Reading a nanobody interface, mutation by mutation

The target is a CdiI immunity protein domain-containing protein from Actinoplanes, possibly one domain of it: MAELEARSALQKVRDLLQSYVMDAGGMQGVRAEFEHTAQATTRFLRQELDALESVLADELPPGTLLRLVEDDANWGLDDPSDAGAAAFLREVADILRSVIDSAR

The starting binder is a nanobody of 119 residues: EVQLVESGGGLVQPGGSLRLSCAASGRTKGVILMGWFRQAPGQEREFVALIKILSGLTDYSDSAKGRFTISRDNAKNTVYLQMNSLKPEDTGVYFCAARVKGPPSSFYWGQGTQVTVSS

Backbone model:
Amino acid sequence: MAELEARSALQKVRDLLQSYVMDAGGMQGVRAEFEHTAQATTRFLRQELDALESVLADELPPGTLLRLVEDDANWGLDDPSDAGAAAFLREVADILRSVIDSAR
Amino acid sequence: EVQLVESGGGLVQPGGSLRLSCAASGRTKGVILMGWFRQAPGQEREFVALIKILSGLTDYSDSAKGRFTISRDNAKNTVYLQMNSLKPEDTGVYFCAARVKGPPSSFYWGQGTQVTVSS
């Protein structure tokens, strides 16, 4: 059960990155994608934020976060490491949280 | 330019079942989210169910949980809403919606299909 829930959190983060981050053209584009989604509903966004925070809090195998960002966000990191990937994902989480908090 | 066509609505008795379909056509490559909303006369349109096209992740309104199931057939660009244990309060026009990735992303709506639950 816990193993399936961990895989689900990673799959939700992959979906989040592919849906809103890949090809967004920068963090302003990422925010715009979240805002357009939030106009209709925040229900998925809340679940995806929860999953993202869970992934960031977990002790994942080395390289997991870096591959996640490089593969599913297609984003060139200034620091191409798990630490750089975590910082990037934290920025995405901060933006997402801000958008959710501003939506009704 | 995505077109959404709903089907499967009708008249059923309380406790009955219906399966709605929504077929997407046109530039469907960027569709990331599809789902169902409904509107009763004199009421605002309300969320029923959503599905993420890439992951299959689903979400339901409180009223739909346990009774309705959304599913997808990506080969046909179609989503389904299986509605079981229907109640008179489920009566309304059911609209399909799709979100297409941007920038900026956009929403598309179908024409709606009538669902009537009555004795």

The site is mostly helical. One target stretch includes K12, D15, Q18, S19 and Y20, with M22 in a loop; another runs from E33 through H36, T37, R43 and F44 to E48. Mutations are always in the binder, whose variable loops are CDR1, CDR2 and CDR3. Numbering is sequential along each chain and follows no antibody scheme. Every structure and every effect on binding here is computed, not measured.

Problem 1. The starting design has no reliable pose, so the contacts of its CDR3 residue R99 are unknown. How does R99Q alter recognition of the target?

Solution. Predicted recognition improves greatly, and this becomes the working design. Q99 rests against target T37 and hydrogen-bonds to it. A shorter, neutral side chain may be easier to seat in this version of the binder.

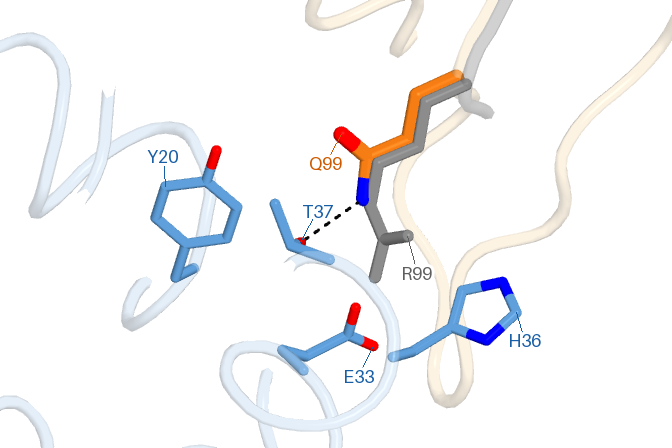
R99Q, with the old side chain in grey, the new in orange, and target Y20, E33, H36 and T37 in blue. Only one of the repeated predictions is pictured each time, with dashes for its possible hydrogen bonds; the text follows the consensus of the predictions, so the two can differ.

Problem 2. Binder I32 in CDR1 lies against target S19 and Y20. In CDR2, T58 grazes target F44, while D59 touches F44 and forms a salt bridge with R43. Might I32T, T58N and D59E together bind more poorly?

Solution. Yes, much poorer binding is expected, and the working design stands. T32 loses target Y20, N58 still grazes F44, and E59 keeps the salt bridge while adding a hydrogen bond to Q47. Binder Y60 and K101 lose hydrogen bonds. No single mutation can be blamed.

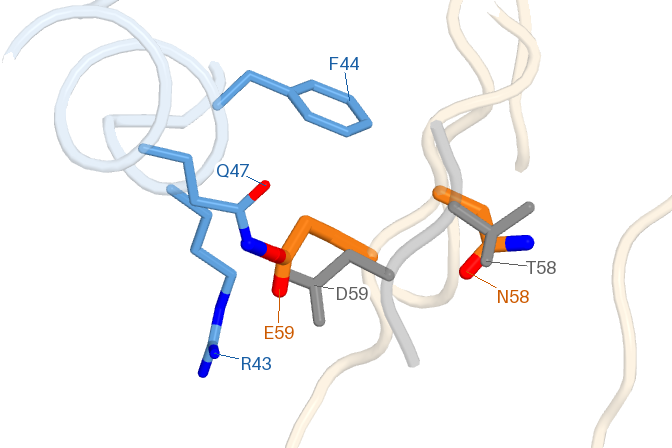
D59E and T58N beside target R43, F44 and Q47.

Problem 3. Before I32Y goes on the order sheet, does enlarging this neighbour of target S19 and Y20 hurt binding?

Solution. Yes, predicted binding suffers badly, so I32 stays. Tyrosine touches the same residues, leaving the loss unexplained by contacts.

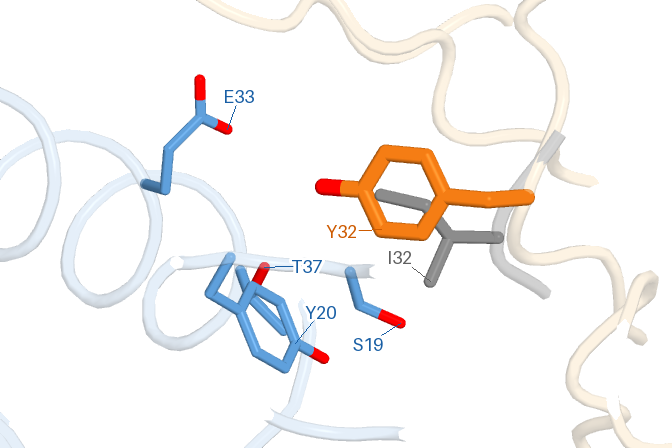
I32Y beside target S19, Y20, E33 and T37.

Problem 4. In CDR2, S55 hydrogen-bonds to target D15 through both backbone and side chain. Characterise the effect of S55D.

Solution. The prediction is strongly unfavourable, and S55 stays. The variant finds no dependable pose, plausibly because its new carboxylate repels target D15.

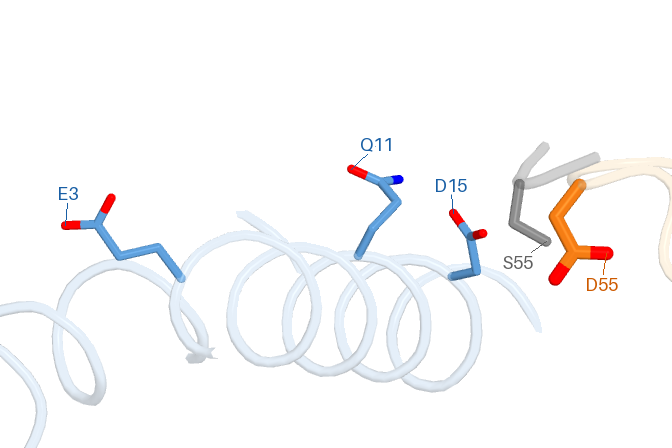
S55D with target E3, Q11 and D15.

Problem 5. Binder L33 touches target F44, L54 touches target Q18, and K101 hydrogen-bonds to the target backbone at S19 and M22. How do L33K, L54Y and K101F alter recognition?

Solution. Modelled recognition worsens sharply, and none is kept. No trustworthy pose remains. Placing a charge against an aromatic ring or removing lysine's hydrogen-bonding amine could each be costly, but the trial cannot separate the mutations.

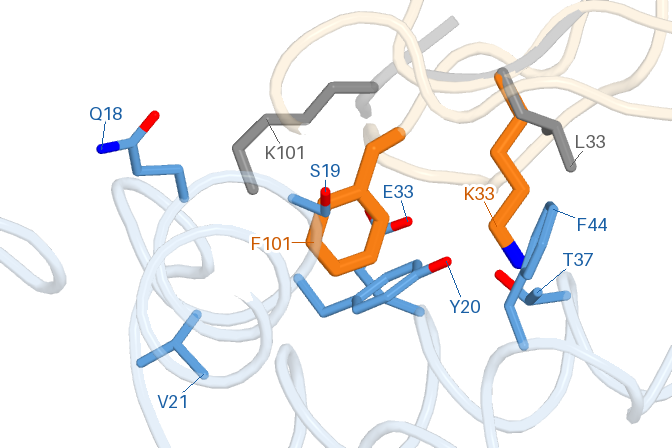
K101F and L33K laid onto the earlier design's pose, with target residues including S19, Y20, E33 and F44.

Problem 6. In CDR2, K52 forms salt bridges with target D15 and E48, hydrogen-bonds to S19 and Y20, and touches F44. In CDR3, P103 skims target D23 and E33. Might K52M with P103S bind more poorly?

Solution. No; it is predicted to bind better, and both join the working design. M52 gives up the polar bonds and lies against target Y20 and F44, while S103 brushes E33 and H36. Binder I32, L33 and D59 gain contacts with target E33, T37 and T41, respectively. Either mutation could be responsible.

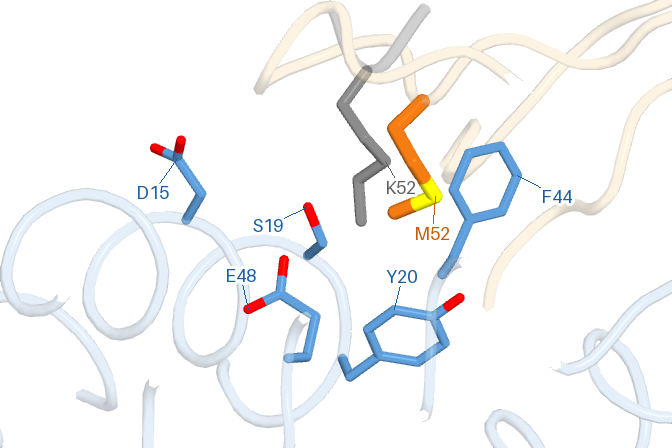
K52M among target D15, S19, Y20, F44 and E48.

Problem 7. Binder T58 and P104 only just reach target F44 and H36, respectively. Before ordering T58W with P104Y, should we expect harm?

Solution. Yes, computed binding suffers, and both are dropped. W58 meets target R43, and Y104 spreads over G29, A32 and E33. However, binder D59 loses its salt bridge and S106 loses its hold on target H36 and Q39. The large rings may displace more useful contacts than they add.

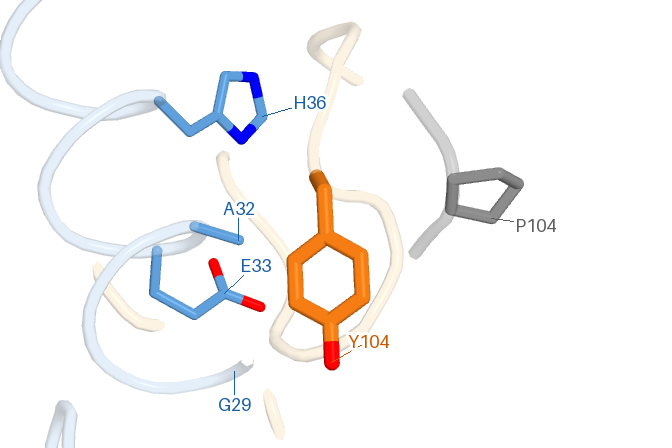
P104Y with target G29, A32, E33 and H36, the old binder laid onto the new pose.

Problem 8. Binder Q99 now hydrogen-bonds to the side chains and backbone of target E33 and T37, and touches H36. Characterise the reversal Q99R.

Solution. It is very unfavourable for predicted binding, so Q99 stays. Arginine gains a salt bridge with target E33 and still touches H36, but loses the T37 contacts. In this setting, the charge pair apparently cannot replace glutamine's hydrogen bonds.

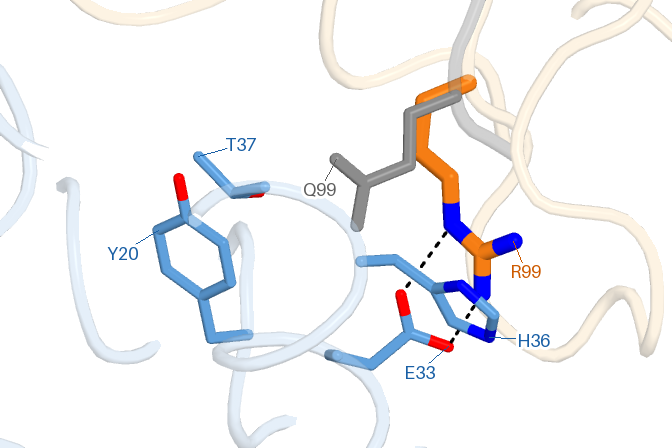
Q99R beside target Y20, E33, H36 and T37.

Problem 9. Binder S55 now simply rests against target D15. How does S55F alter recognition?

Solution. Predicted recognition worsens, and serine remains. F55 touches target Q18 as well as D15, but a bulky nonpolar ring is probably a poor neighbour for a carboxylate.

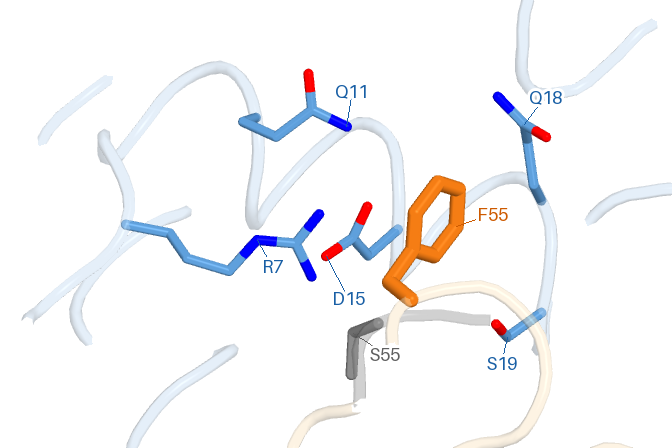
S55F with target R7, Q11, D15, Q18 and S19.

Problem 10. Binder D59 bonds to target T41 and R43, the G102 backbone bonds to target E33, and S106 contacts target H36 and Q39. Might D59M, G102K and S106L weaken binding?

Solution. Yes, far weaker binding is expected, and all are discarded. M59 and L106 still touch the target but lose their polar bonds, while K102 adds a hydrogen bond to the backbone of target D23. Binder I32 and L33 also lose contacts. The missing salt bridge to target R43 is one possible cause among several.

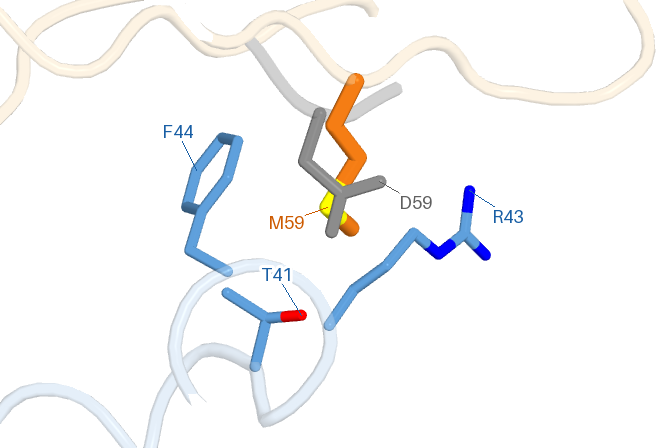
D59M beside target T41, R43 and F44.

Problem 11. In CDR2, L57 leans on target F44, while binder S103 brushes target E33 and H36. Would ordering L57M with S103G cost any binding?

Solution. No, the prediction is essentially neutral, and the working design is unchanged. M57 reaches target Q47 as well as F44, and G103 still grazes E33. Gains at binder K101 and S105 may offset losses at S106.

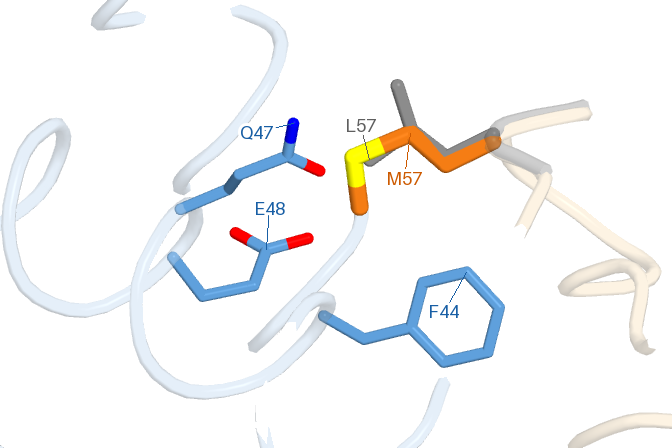
L57M with target F44, Q47 and E48.

Problem 12. Binder M52 touches target Y20 and F44, L54 touches target D15 and Q18, and Q99 bonds to target E33 and T37. Characterise M52K, L54I and Q99R together.

Solution. They are favourable: predicted binding improves, and all three enter the working design. K52 regains its salt bridges to target D15 and E48 and its hydrogen bonds to S19 and Y20. I54 touches target Q18, and binder S55 again bonds to D15. R99 pairs with target E33 and, unlike in trial 8, hydrogen-bonds to T37. Arginine's value thus seems to depend on the rest of the binder, though no mutation is isolated here.

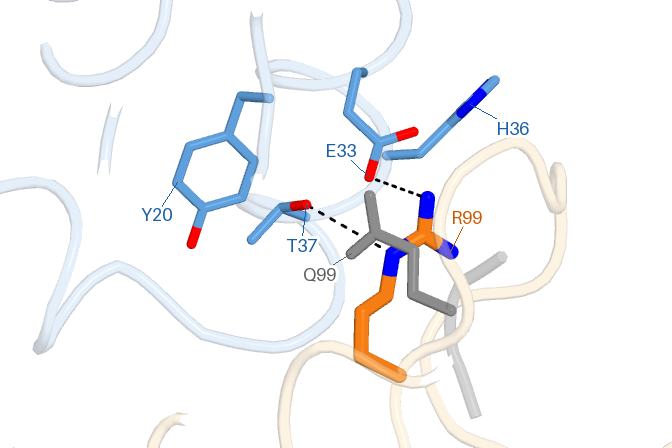
Q99R among target Y20, E33, H36 and T37.

Problem 13. Binder K29 in CDR1 has no steady partner, S55 bonds to target D15, and S106 lies against target Q39 and A40. How do K29S, S55N and S106A alter recognition?

Solution. Computed recognition becomes much worse, and none is retained. S29 has no steady partner either, and A106 loses target A40. N55 keeps a side-chain bond to target D15 but loses the backbone one, and binder K52 loses its D15 salt bridge. Disruption around that aspartate is a plausible cause.

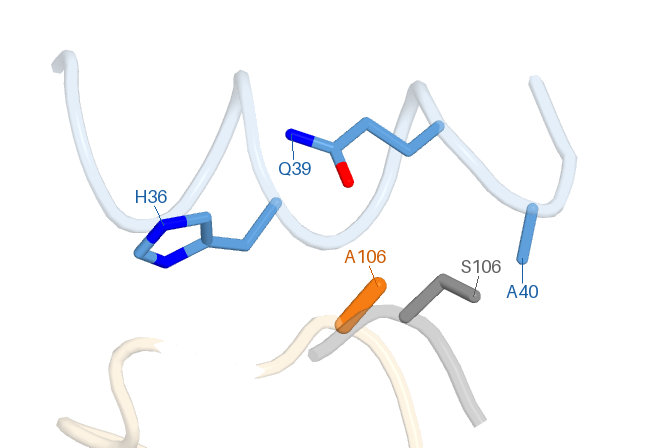
S106A beside target H36, Q39 and A40.

Problem 14. Binder K52 links target D15, S19, Y20 and E48. Might K52M alone bind more poorly?

Solution. Yes, poorer binding is expected, so K52 stays. Methionine touches target Y20 and F44 but cannot form salt bridges, and binder S55 loses a hydrogen bond to D15. The gain in trial 6 may therefore come from P103S, or depend on that design's L54 and Q99.

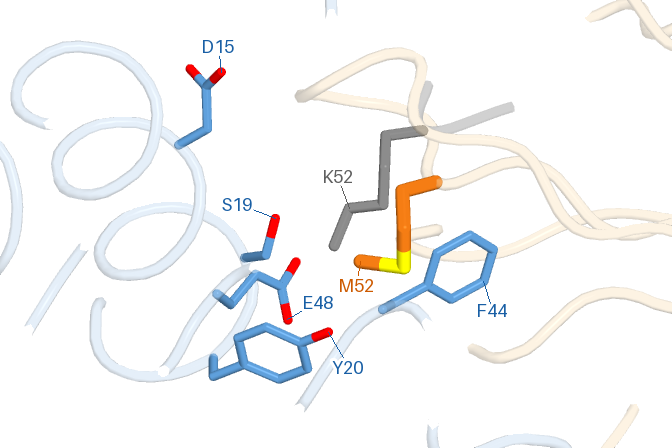
K52M with target D15, S19, Y20, F44 and E48.

Problem 15. In CDR2, L50 touches target T41 and F44, and I54 touches target Q18. The binder's S103 backbone now bonds to target H36. Before we order L50F, I54Q and S103G, do they hurt?

Solution. Yes, modelled binding suffers, and they are set aside. F50 adds contact with target R43, but Q54 and G103 only skim their partners, and binder S105 takes over target Q39 from S106. Looser contacts at these positions may outweigh the ring's extra reach.

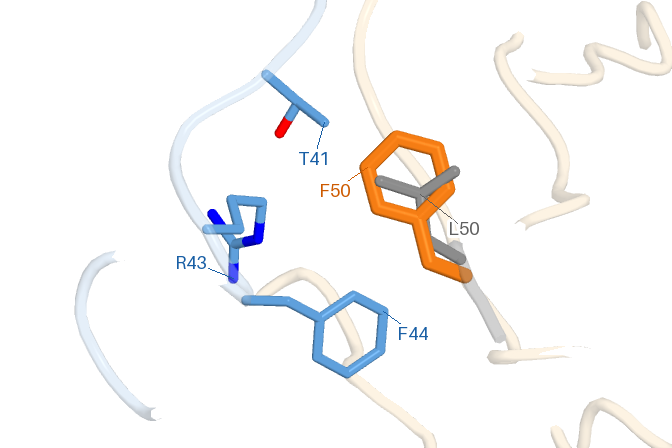
L50F beside target T41, R43 and F44.

Problem 16. Binder L57 now rests on target K12 and D15, while K52 bridges target D15 and E48. Characterise K52M with L57A.

Solution. The pair is unfavourable: predicted binding falls, and neither is kept. Both new residues touch target F44, but the salt bridges vanish and binder K65 approaches the like-charged target R43. Given trial 14, losing the lysine could be explanation enough.

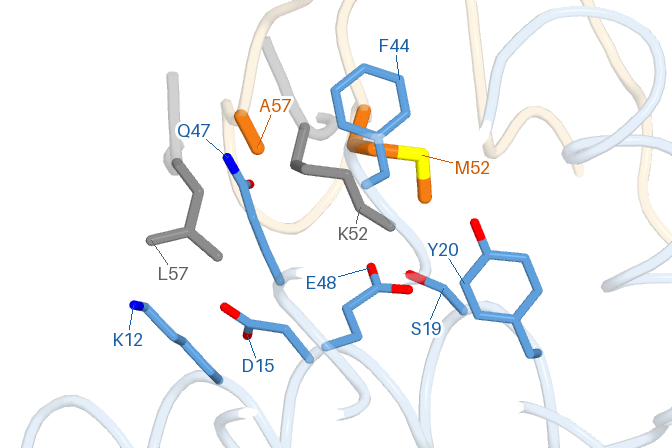
K52M and L57A with target residues including K12, D15, Y20, F44 and E48.

Problem 17. Binder I32 touches target S19 and Y20, and L57 touches target K12 and D15. How do I32Y and L57Y alter recognition?

Solution. Predicted recognition worsens, and the working design stands. Y32 adds hydrogen bonds to target E33 and T37, but Y57 loses D15, and binder K101 loses contacts with target S19 and E33. Together with trial 3, this suggests that tyrosine suits position 32 poorly even when it finds partners.

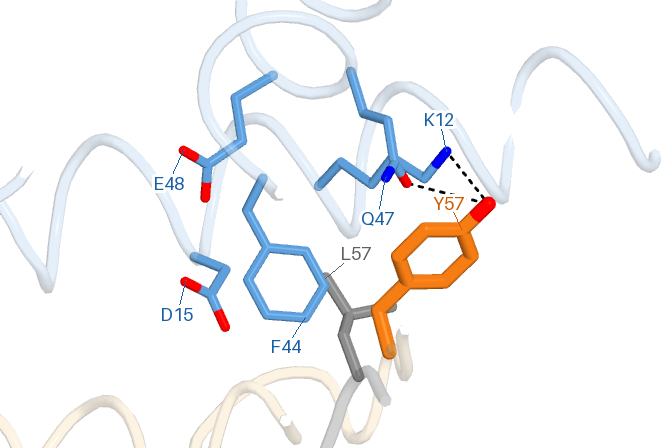
L57Y with target K12, D15, F44, Q47 and E48.

The best design overall comes from trial 12: EVQLVESGGGLVQPGGSLRLSCAASGRTKGVILMGWFRQAPGQEREFVALIKIISGLTDYSDSAKGRFTISRDNAKNTVYLQMNSLKPEDTGVYFCAARVKGSPSSFYWGQGTQVTVSS

It has a confidently modelled interface and is predicted to bind far better than the start. Because positions 52 and 99 return to their original residues, it differs only by L54I and P103S, neither of which is tested alone.

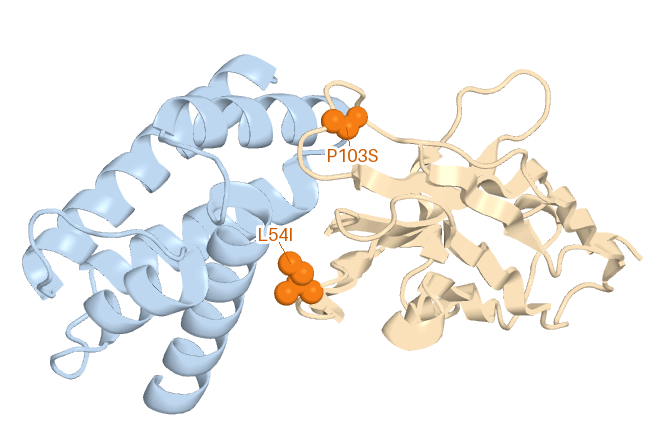
The whole final complex, with the target in pale blue, the binder in pale orange and side chains that differ from the start as orange spheres.

The predictions favour a binder that meets this target's charges with opposite ones: lysine at 52 between target D15 and E48, and aspartate at 59 against target R43. At 99 they favour a polar side chain that reaches both target E33 and T37, which glutamine does alongside M52 and L54, and arginine does alongside K52 and I54. Position 55 does best with small, neutral serine beside target D15.

Around these, the favoured design places aliphatic side chains: I32 on target S19 and Y20, L33 and L50 on target F44, and I54 on target Q18. Framework residues F47 and Y60 help hold target R43. In CDR3, K101 bonds to the target backbone, the backbones of G102 and S103 bond to target E33 and H36, and S106 and F107 cover target A40. Many of these preferences rest on the modelled pose or on grouped mutations.

The predictions argue most directly against tyrosine at 32, an acidic or aromatic residue at 55, and methionine at 52 combined with arginine at 99. They also caution against adding bulk merely to gain contacts, since every variant with a new aromatic ring is expected to bind less well than its parent.